The binder covers a largely helical surface of the target, where acidic side chains lie among hydrophobic ones. The target is an HPt domain-containing protein from Parabasalia, possibly represented by a single domain, and the binder is a nanobody of 116 residues. All structures and binding effects described here are computed predictions rather than laboratory measurements.

Target sequence: MTRESLREEPVIDEEIVEQNLELMDAKFPDELMEEWNVTIIPLIHEVIDNFAKLDDMDCYQKAHKCAGSALQIGANQLGQALRTVSHLRKGGQFEPAKEIMEDVPGYLEAFEKIVAESK

Starting nanobody sequence: EVQLVESGGGQVETGGSLRLSCQASGSSVDRYSFAWFRQRPGKEREFVATIFGLDGSTTYGSSVKGRFTISRDNAKSTVYLQMNSLKPEDTAVYYCYAAEYPDRSWGQGTQVTVSS

Backbone model:
Amino acid sequence: MTRESLREEPVIDEEIVEQNLELMDAKFPDELMEEWNVTIIPLIHEVIDNFAKLDDMDCYQKAHKCAGSALQIGANQLGQALRTVSHLRKGGQFEPAKEIMEDVPGYLEAFEKIVAESK
Amino acid sequence: EVQLVESGGGQVETGGSLRLSCQASGSSVDRYSFAWFRQRPGKEREFVATIFGLDGSTTYGSSVKGRFTISRDNAKSTVYLQMNSLKPEDTAVYYCYAAEYPDRSWGQGTQVTVSS
């Protein structure tokens, strides 16, 4: 995906969060959010804060793990952006990945705001 | 907000064992999930282990699985990392991390040095 197309992505995967509500009585149930809060959030910040210091394979692996977890909990825009970054870094394309990463803090904030409002 | 203090770091020979402690203080610390991260020389932080607050289940990074064990003692508000079969590659600053939405907190870190 491009930087521009990622900016147009829905923040939330509505299909996932509605399914969670139906099956687990919450859009963002505690059972699914524990790993997010205790493992994935710190890894996202590691990728954001140290992006230039991470070599391509290390960045790929961290961003790939974070993307998978984000998508599973319905963080669509954030998850798609992290997945795109992971693929670009695996391919050695640092500058396009860096441009997308500049938007990732905003995508994280947008998702976390929706989680906060659901409580 | 939870406050975390790590201890138990030090120097140990290859093949040895060490137990790290993370003392937590604050309200409702038994509800928190805890993780250990480490930062090896010249590297960025990496995941080591998690213990979840809801059911006490655990997960491990692939490089430590089978050698390290995370556990907790709720009566002491303490999380442990038992490190066995230590290797020089385990040399790092080890950080405790705790989360119970919206609170997320890091400890100051404790140095572990494994000599060959």
């Amino acid at each position: 995906m491009t930087r521009e197309s990622l900016r147009e992505e829905p923040v939330i995967d509505e299909e996932i969060v509605e399914q969670n509500l139906e099956l687990m009585d919450a859009k963002f149930p505690d059972e699914l959010m524990e790993e997010w809060n205790v493992t994935i959030i710190p890894l996202i910040h590691e990728v954001i804060d140290n992006f230039a210091k991470l070599d391509d394979m290390d960045c790929y692996q961290k961003a790939h793990k974070c993307a998978g977890s984000a998508l599973q909990i319905g963080a669509n825009q954030l998850g798609q952006a992290l997945r795109t970054v992971s693929h670009l870094r695996k391919g050695g394309q640092f500058e396009p990945a860096k441009e997308i990463m500049e938007d990732v803090p905003g995508y994280l904030e947008a998702f976390e705001k929706i989680v906060a409002e659901s409580k | 907000e939870v406050q975390l203090v790590e201890s138990g770091g030090g120097q140990v020979e290859t093949g040895g064992s060490l137990r790290l402690s993370c003392q937590a203080s604050g309200s409702s610390v038994d509800r928190y999930s805890f993780a250990w991260f480490r930062q090896r020389p010249g590297k960025e932080r990496e995941f080591v282990a998690t213990i979840f607050g809801l059911d006490g289940s655990t997960t491990y990074g692939s490089s430590v699985k089978g050698r390290f064990t995370i556990s907790r003692d709720n009566a002491k508000s303490t999380v442990y990392l038992q490190m066995n079969s230590l290797k020089p590659e385990d040399t790092a600053v080890y950080y405790c991390y705790a989360a119970e939405y919206p609170d997320r907190s890091w400890g100051q870190g404790t140095q572990v040095t494994v000599s060959s």

Numbering runs sequentially along each chain and follows no antibody scheme. In the starting model, the binder's CDR2 lies against target Asp30, Glu31, Glu34, Glu35 and Val38. Its CDR3 reaches target Asn37, Ile41, Glu112, Ala116 and Lys119, while framework Phe37 and Trp106 rest on target Pro42. Every mutation is in the binder, and each mutant is built on and compared with the running best, initially the starting nanobody.

Mutant 1 changes serine 33 to glycine, glycine 53 to arginine and tyrosine 97 to glutamate. Its predicted interaction is far weaker than that of the running best. Originally, Ser33 in CDR1 and the Gly53 backbone in CDR2 hydrogen-bond to target Glu34, while Tyr97 in CDR3 bonds to the backbone of target Asn37 and lies against Val38 and Pro42. The mutant docks differently: Arg53 pairs with target Glu15, and Gly33 and Glu97 only graze the target around Leu23. Losing several anchors at once probably undoes the original pose, and the starting design is kept.

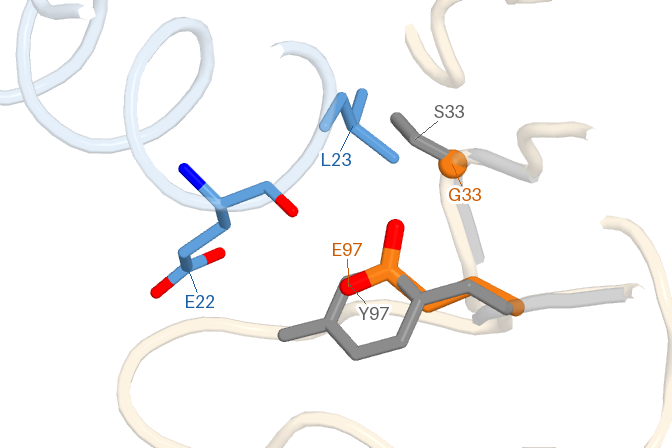
Tyrosine 97 to glutamate and serine 33 to glycine near target Glu22 and Leu23, with the old binder laid onto the new pose; in the close-ups, old side chains are gray, new ones orange and target residues blue. These views use one predicted model apiece and draw its polar contacts as dashes; only those that persist from model to model count as bonds in the text.

Mutant 2, phenylalanine 52 to serine with arginine 104 to tyrosine, outperforms the running best in predicted binding. In CDR2, Phe52 covers target Glu34, Glu35 and Val38, whereas Ser52 only brushes Glu34. In CDR3, Arg104 hydrogen-bonds to target Asn37, touches Ile41 and forms a salt bridge with Glu112. Tyr104 keeps the Ile41 contact, adds packing against target His45 and hydrogen-bonds to both His45 and Glu112, a fit that suits a ring with a polar tip.

The pose also shifts. Binder Tyr101 gains target Met33 and Trp36, and framework Glu44 pairs with target Lys62, while contacts from binder Ser33 to target Val38, Phe37 to Leu43 and Glu44 to Asn50 disappear. Better seating of CDR3 may explain the gain, though neither mutation can be credited alone. Both are carried forward in the new running best.

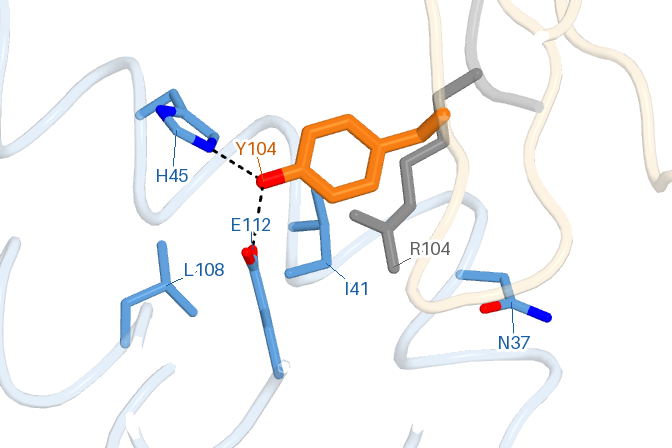
Arginine 104 to tyrosine, with target Asn37, Ile41, His45, Leu108 and Glu112.

Carrying serine 52 to lysine, tyrosine 97 to glutamine and tyrosine 101 to tryptophan, mutant 3 is expected to attach far less firmly. In the running best, Tyr101 sits among target Met33, Trp36, Ile41, Phe111, Glu112 and Val115, and its backbone bonds to Asn37 and Lys119. The mutant cannot be placed reliably, so its contacts are unknown. Tryptophan may be too bulky for that pocket, and glutamine lacks the ring that Tyr97 lays on target Pro42.

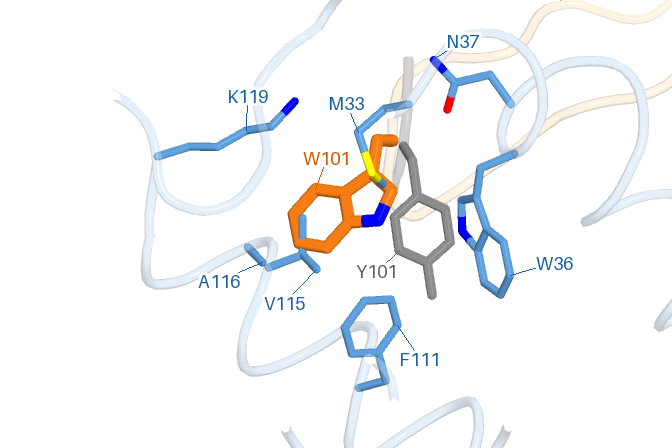
Tyrosine 101 to tryptophan, laid onto the earlier design's pose, with target Met33, Trp36, Asn37, Phe111, Val115, Ala116 and Lys119.

Mutant 4, threonine 50 to alanine with serine 52 to lysine, is predicted to bind far less tightly than the running best. These CDR2 residues only skim the target, Thr50 at Val38 and Ser52 at Glu34, yet the mutant has no dependable docking position. Lysine might be expected to suit a neighbouring glutamate, and the contacts do not explain the loss.

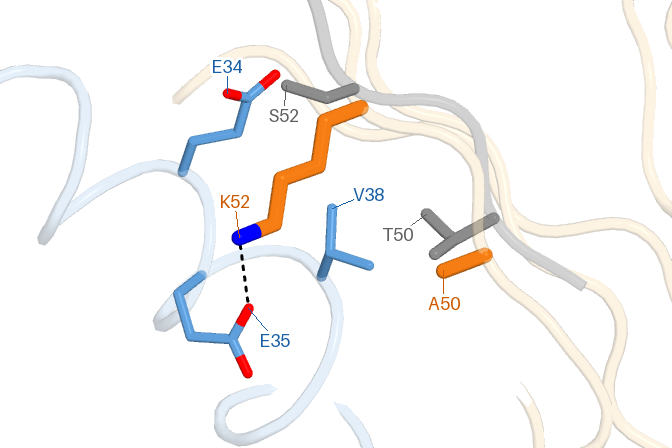
Serine 52 to lysine and threonine 50 to alanine, with target Glu34, Glu35 and Val38.

With tyrosine 101 to phenylalanine and proline 102 to phenylalanine, the modelled interaction of mutant 5 loses much of its strength. Pro102 in CDR3 rests on target Glu112, Ala116 and Lys119, and no trustworthy pose emerges for the mutant. Position 101 loses only a hydroxyl, whereas position 102 gains bulk and loses proline's backbone constraint. The latter seems the more disruptive change, although the pair does not separate them.

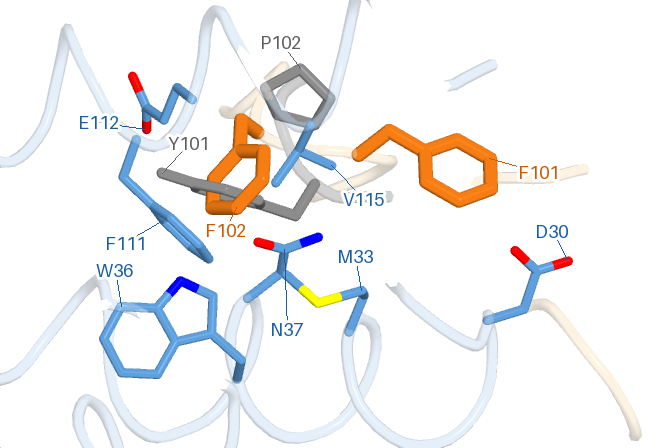
Phenylalanine replacing tyrosine 101 and proline 102, with target Asp30, Met33, Trp36, Asn37, Phe111, Glu112 and Val115.

Mutant 6, threonine 50 to isoleucine with tyrosine 104 to isoleucine, falls far below the running best in predicted binding. Its placement is uncertain. Thr50 has little contact to lose, but isoleucine at 104 cannot reproduce the tyrosine's hydrogen bonds to target His45 and Glu112. Hydrophobicity alone may be insufficient at this partly polar site.

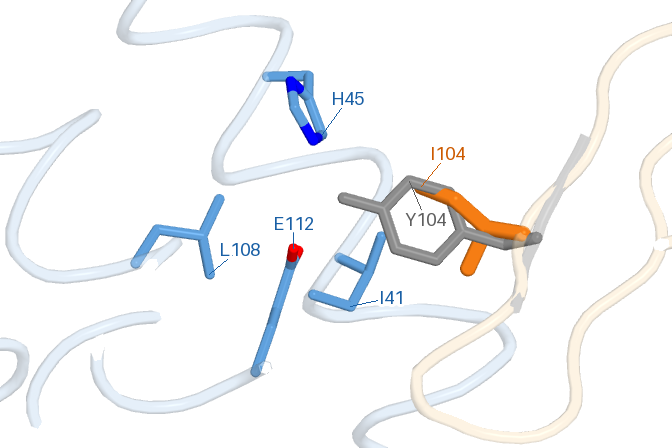
Tyrosine 104 to isoleucine, laid onto the earlier design's pose, with target Ile41, His45, Leu108 and Glu112.

Carrying leucine 54 to phenylalanine, alanine 99 to leucine and tyrosine 101 to asparagine, mutant 7 is computed to hold the target far less firmly. Leu54 in CDR2 lies against target Asp30 and Glu31, and Ala99 in CDR3 against Asn37. The mutant yields no credible complex. Small, polar asparagine would probably leave the pocket around position 101 underfilled, and the larger residues at 54 and 99 could add crowding.

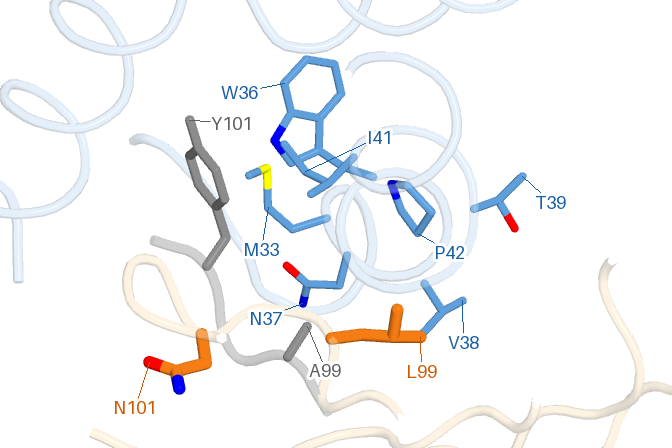
Tyrosine 101 to asparagine and alanine 99 to leucine, laid onto the earlier design's pose, with target Met33, Trp36, Asn37, Val38, Thr39, Ile41 and Pro42.

Mutant 8, serine 52 to phenylalanine with tyrosine 101 to phenylalanine, is expected to bind far more weakly than the running best. Its docking is unresolved. Phe52 is present in the starting design, but a ring beside target Glu34 may no longer fit the shifted pose. The hydroxyl lost at 101 cannot be excluded as a cause on this evidence.

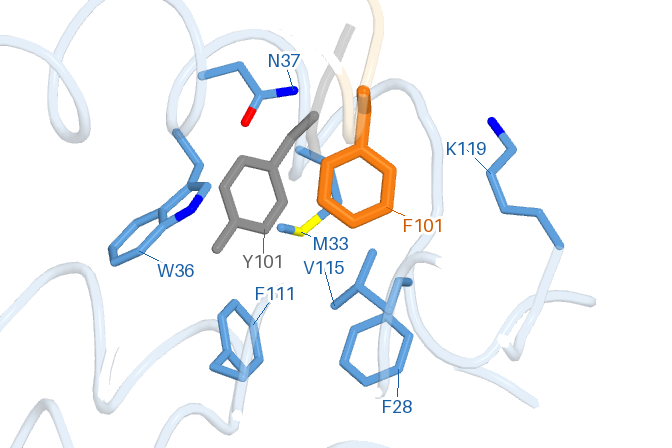
Tyrosine 101 to phenylalanine, with target Phe28, Met33, Trp36, Asn37, Phe111, Val115 and Lys119.

Mutant 9 changes proline 102 to aspartate and tyrosine 104 to lysine, and its predicted interaction is much weaker than that of the running best. No pose can be assigned with confidence. Aspartate would put negative charge where the proline meets target Glu112. Lysine could in principle pair with that glutamate, but it offers no flat ring to target Ile41 and His45.

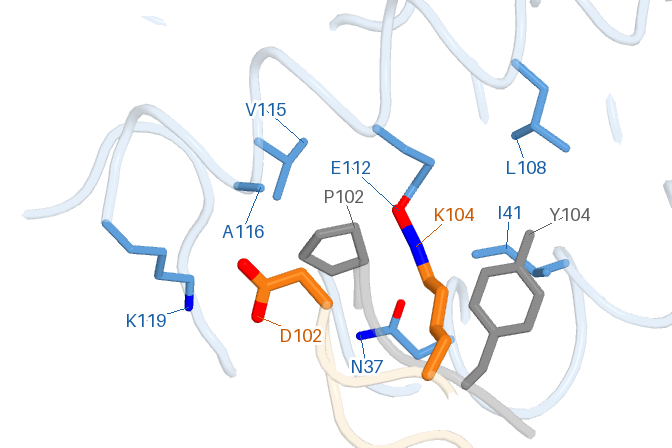
Tyrosine 104 to lysine and proline 102 to aspartate, with target Asn37, Ile41, Leu108, Glu112, Val115, Ala116 and Lys119.

Mutant 10 combines serine 52 to glutamate, tyrosine 97 to methionine and tyrosine 101 to glutamate, and greatly underperforms the running best in predicted binding. The model finds no convincing placement. Glu52 would face the like charge of target Glu34, Met97 cannot keep the tyrosine's bond to the target Asn37 backbone, and Glu101 would bring charge into a mostly hydrophobic pocket. Any of these could contribute.

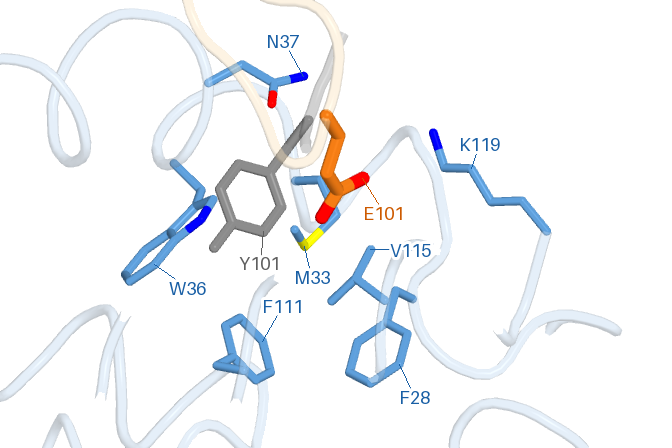
Tyrosine 101 to glutamate, laid onto the earlier design's pose, with target Phe28, Met33, Trp36, Asn37, Phe111, Val115 and Lys119.

Carrying serine 52 to arginine, leucine 54 to lysine and tyrosine 101 to phenylalanine, mutant 11 is predicted to attach more firmly than the running best. Where Ser52 hardly reaches target Glu34, Arg52 lies along it and forms a salt bridge. Lys54 keeps the leucine's contact with target Asp30 and turns the contact with Glu31 into another salt bridge. Phe101 retains the tyrosine's packing and backbone bonds and also reaches target Leu108.

Basic side chains plausibly complement this acidic patch, while a plain ring suits the hydrophobic pocket. No mutation is isolated, however, and the losses with Lys52 in mutants 3 and 4 suggest that positive charge at 52 is no guarantee. Phe101 is evidently tolerated here, which points toward its partner mutations in mutants 5 and 8. All three mutations are carried forward in the new running best.

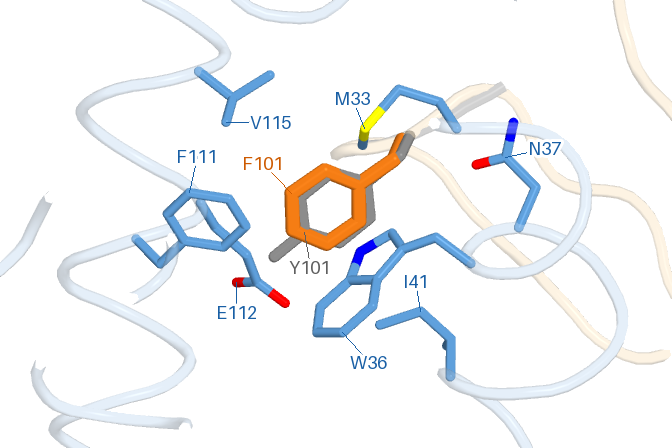
Tyrosine 101 to phenylalanine, with target Met33, Trp36, Asn37, Ile41, Phe111, Glu112 and Val115.

Mutant 12, with tyrosine 97 to methionine, phenylalanine 101 to leucine and tyrosine 104 to phenylalanine, is expected to bind far less tightly than the running best. Its position on the target is undetermined. The mutations preserve hydrophobic character but remove the hydroxyls available to bond with the target's Asn37 backbone, His45 and Glu112. Leucine may also fill the pocket less completely than a ring.

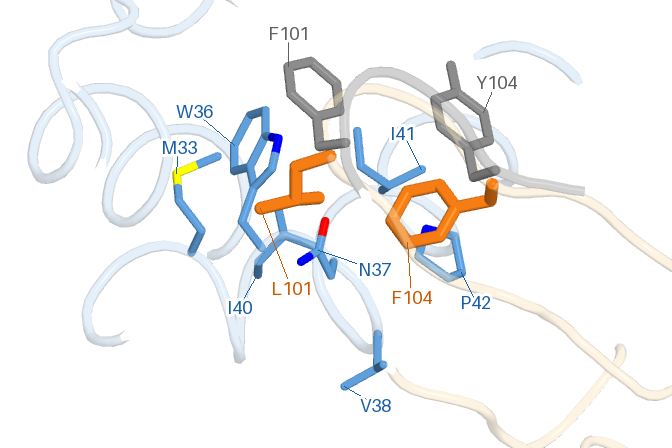
Phenylalanine 101 to leucine and tyrosine 104 to phenylalanine, laid onto the earlier design's pose, with target Met33, Trp36, Asn37, Val38, Ile40, Ile41 and Pro42.

With lysine 54 to serine and tyrosine 104 to histidine, the computed interaction of mutant 13 weakens sharply against the running best. No reliable complex is obtained. Serine cannot replace the salt bridge to target Glu31. Histidine is both aromatic and polar, but may be too short to span target Ile41, His45 and Glu112 as tyrosine does.

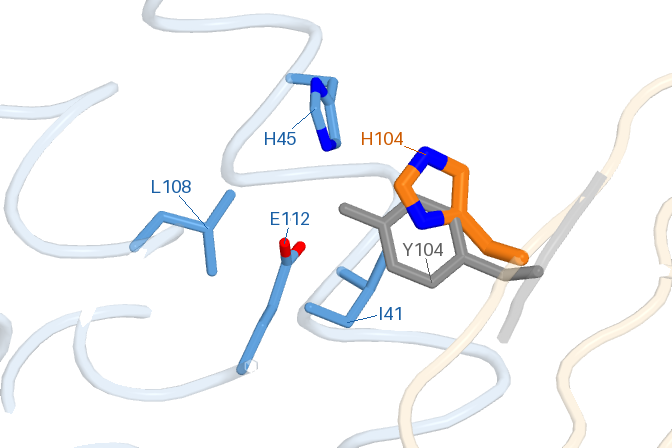
Tyrosine 104 to histidine, laid onto the earlier design's pose, with target Ile41, His45, Leu108 and Glu112.

Mutant 14 combines tyrosine 97 to methionine, glutamate 100 to valine and phenylalanine 101 to glutamate, and stands far below the running best in predicted binding. Glu100 in CDR3 sits close to the like charge of target Asp30 but forms a salt bridge with Lys119, so valine would remove repulsion and attraction together. With no secure pose, that trade cannot be assessed, and the loss of the rings at 97 and 101 may dominate.

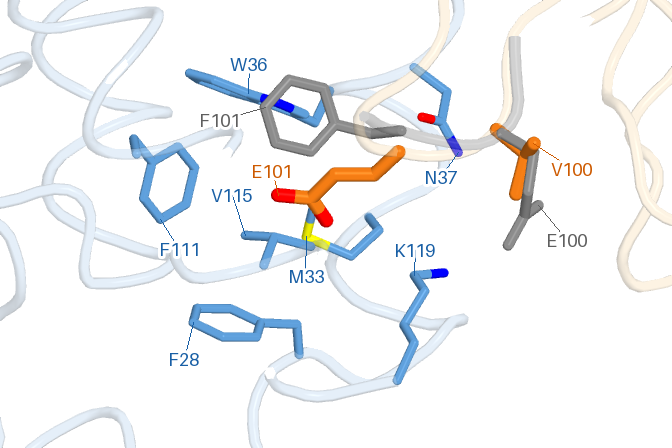
Phenylalanine 101 to glutamate and glutamate 100 to valine, laid onto the earlier design's pose, with target Phe28, Met33, Trp36, Asn37, Phe111, Val115 and Lys119.

Carrying phenylalanine 101 to glutamate, proline 102 to lysine and tyrosine 104 to phenylalanine, mutant 15 is modelled as attaching much less firmly. Its binding geometry is unclear. Lys102 might pair with target Glu112, but any benefit is presumably outweighed by a carboxylate in the hydrophobic pocket, a looser loop or the missing hydroxyl at 104.

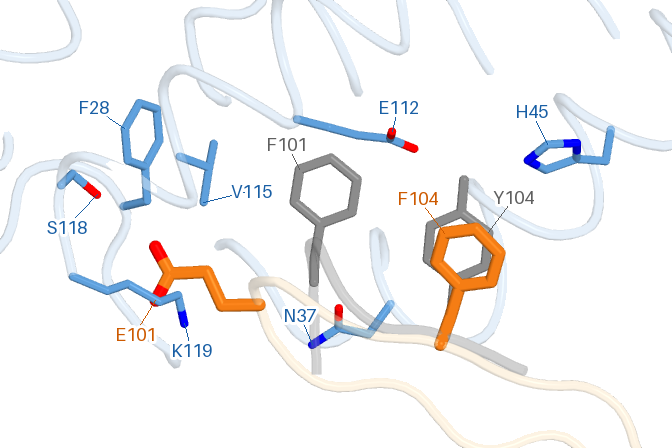
Phenylalanine 101 to glutamate and tyrosine 104 to phenylalanine, laid onto the earlier design's pose, with target Phe28, Asn37, His45, Glu112, Val115, Ser118 and Lys119.

Mutant 16, phenylalanine 101 to tyrosine with proline 102 to phenylalanine, is predicted to bind far less tightly than the running best. It too lacks a dependable pose. Tyr101 fits the pocket in mutant 2, and Phe102 now accompanies a large loss with either ring at 101. This suggests that the compact proline is important against target Glu112 and Ala116.

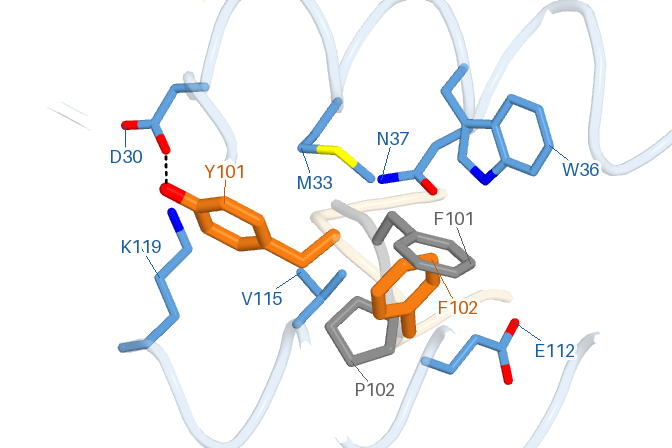
Phenylalanine 101 to tyrosine and proline 102 to phenylalanine, with target Asp30, Met33, Trp36, Asn37, Glu112, Val115 and Lys119.

Mutant 17 changes lysine 54 to arginine and proline 102 to aspartate, and its predicted interaction loses greatly against the running best. The docking remains ambiguous. Arginine preserves the positive charge facing target Glu31, so Asp102 is the likelier cause. As in mutant 9, it would free the backbone and set an acid beside target Glu112.

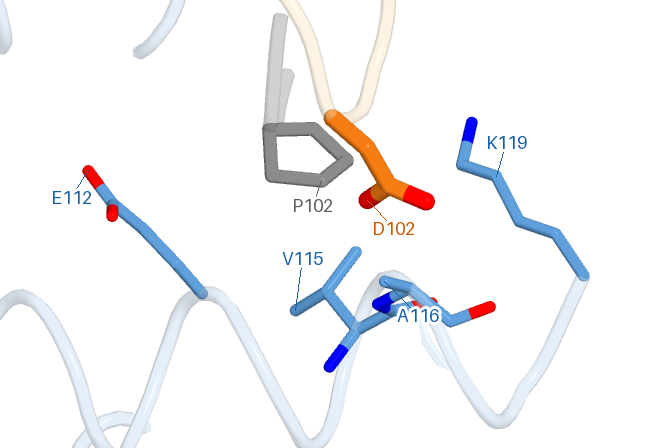
Proline 102 to aspartate, laid onto the earlier design's pose, with target Glu112, Val115, Ala116 and Lys119.

Mutant 18, with lysine 54 to asparagine, alanine 99 to glutamine and proline 102 to histidine, falls well short of the running best, with a large predicted loss of binding. It cannot be positioned with any certainty. Asn54 gives up the charge that pairs with target Glu31, Gln99 may crowd target Asn37, and His102 replaces the proline against target Glu112 and Ala116. Their separate effects are unknown.

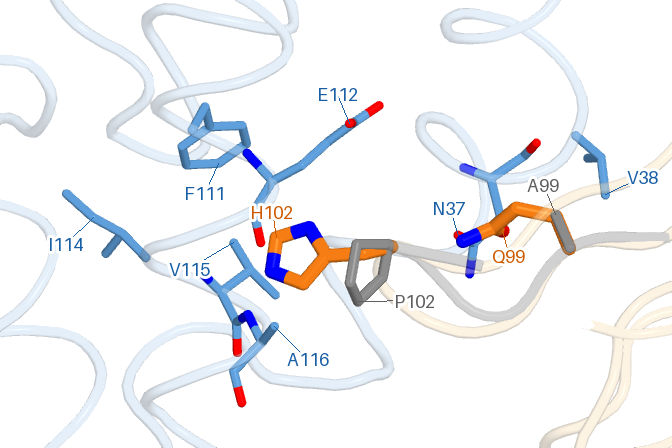
Proline 102 to histidine and alanine 99 to glutamine, laid onto the earlier design's pose, with target Asn37, Val38, Phe111, Glu112, Ile114, Val115 and Ala116.

The best design overall is mutant 11, which differs from the start by Arg52, Lys54, Phe101 and Tyr104. Its interface is modelled with confidence, and its predicted binding is far better than that of the starting nanobody.

Final nanobody sequence: EVQLVESGGGQVETGGSLRLSCQASGSSVDRYSFAWFRQRPGKEREFVATIRGKDGSTTYGSSVKGRFTISRDNAKSTVYLQMNSLKPEDTAVYYCYAAEFPDYSWGQGTQVTVSS

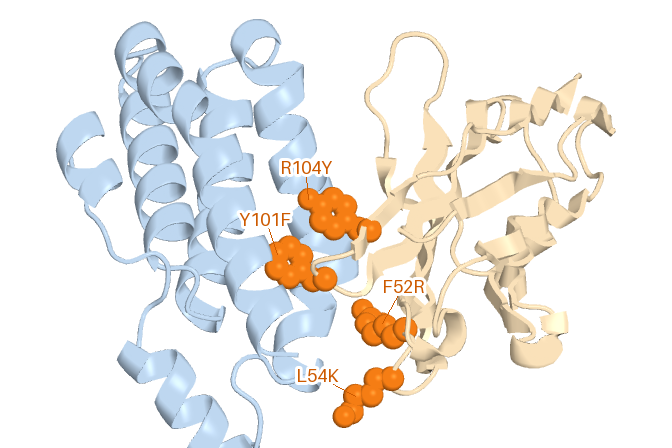
The whole final complex, with the target pale blue, the binder pale orange and the side chains that differ from the start as orange spheres.

The predictions favor a binder anchored through CDR3, with phenylalanine or tyrosine at 101 in the pocket formed by target Met33, Trp36, Ile41, Phe111 and Val115. They favor proline at 102 against target Glu112 and Ala116, a small residue at 99 beside Asn37, and tyrosines that both pack and hydrogen-bond: Tyr104 at target Ile41, His45 and Glu112, and Tyr97 at Pro42 and the Asn37 backbone. In CDR2, they favor Arg52 and Lys54 opposite target Glu34 and Glu31, while framework Phe37 and Trp106 cover target Pro42.

Because the mutations come in groups, the cautions are inferences. The predictions argue against non-aromatic or oversized residues at 101, replacement of Pro102, loss of the tyrosines at 97 and 104, and new acidic side chains facing the target's glutamates.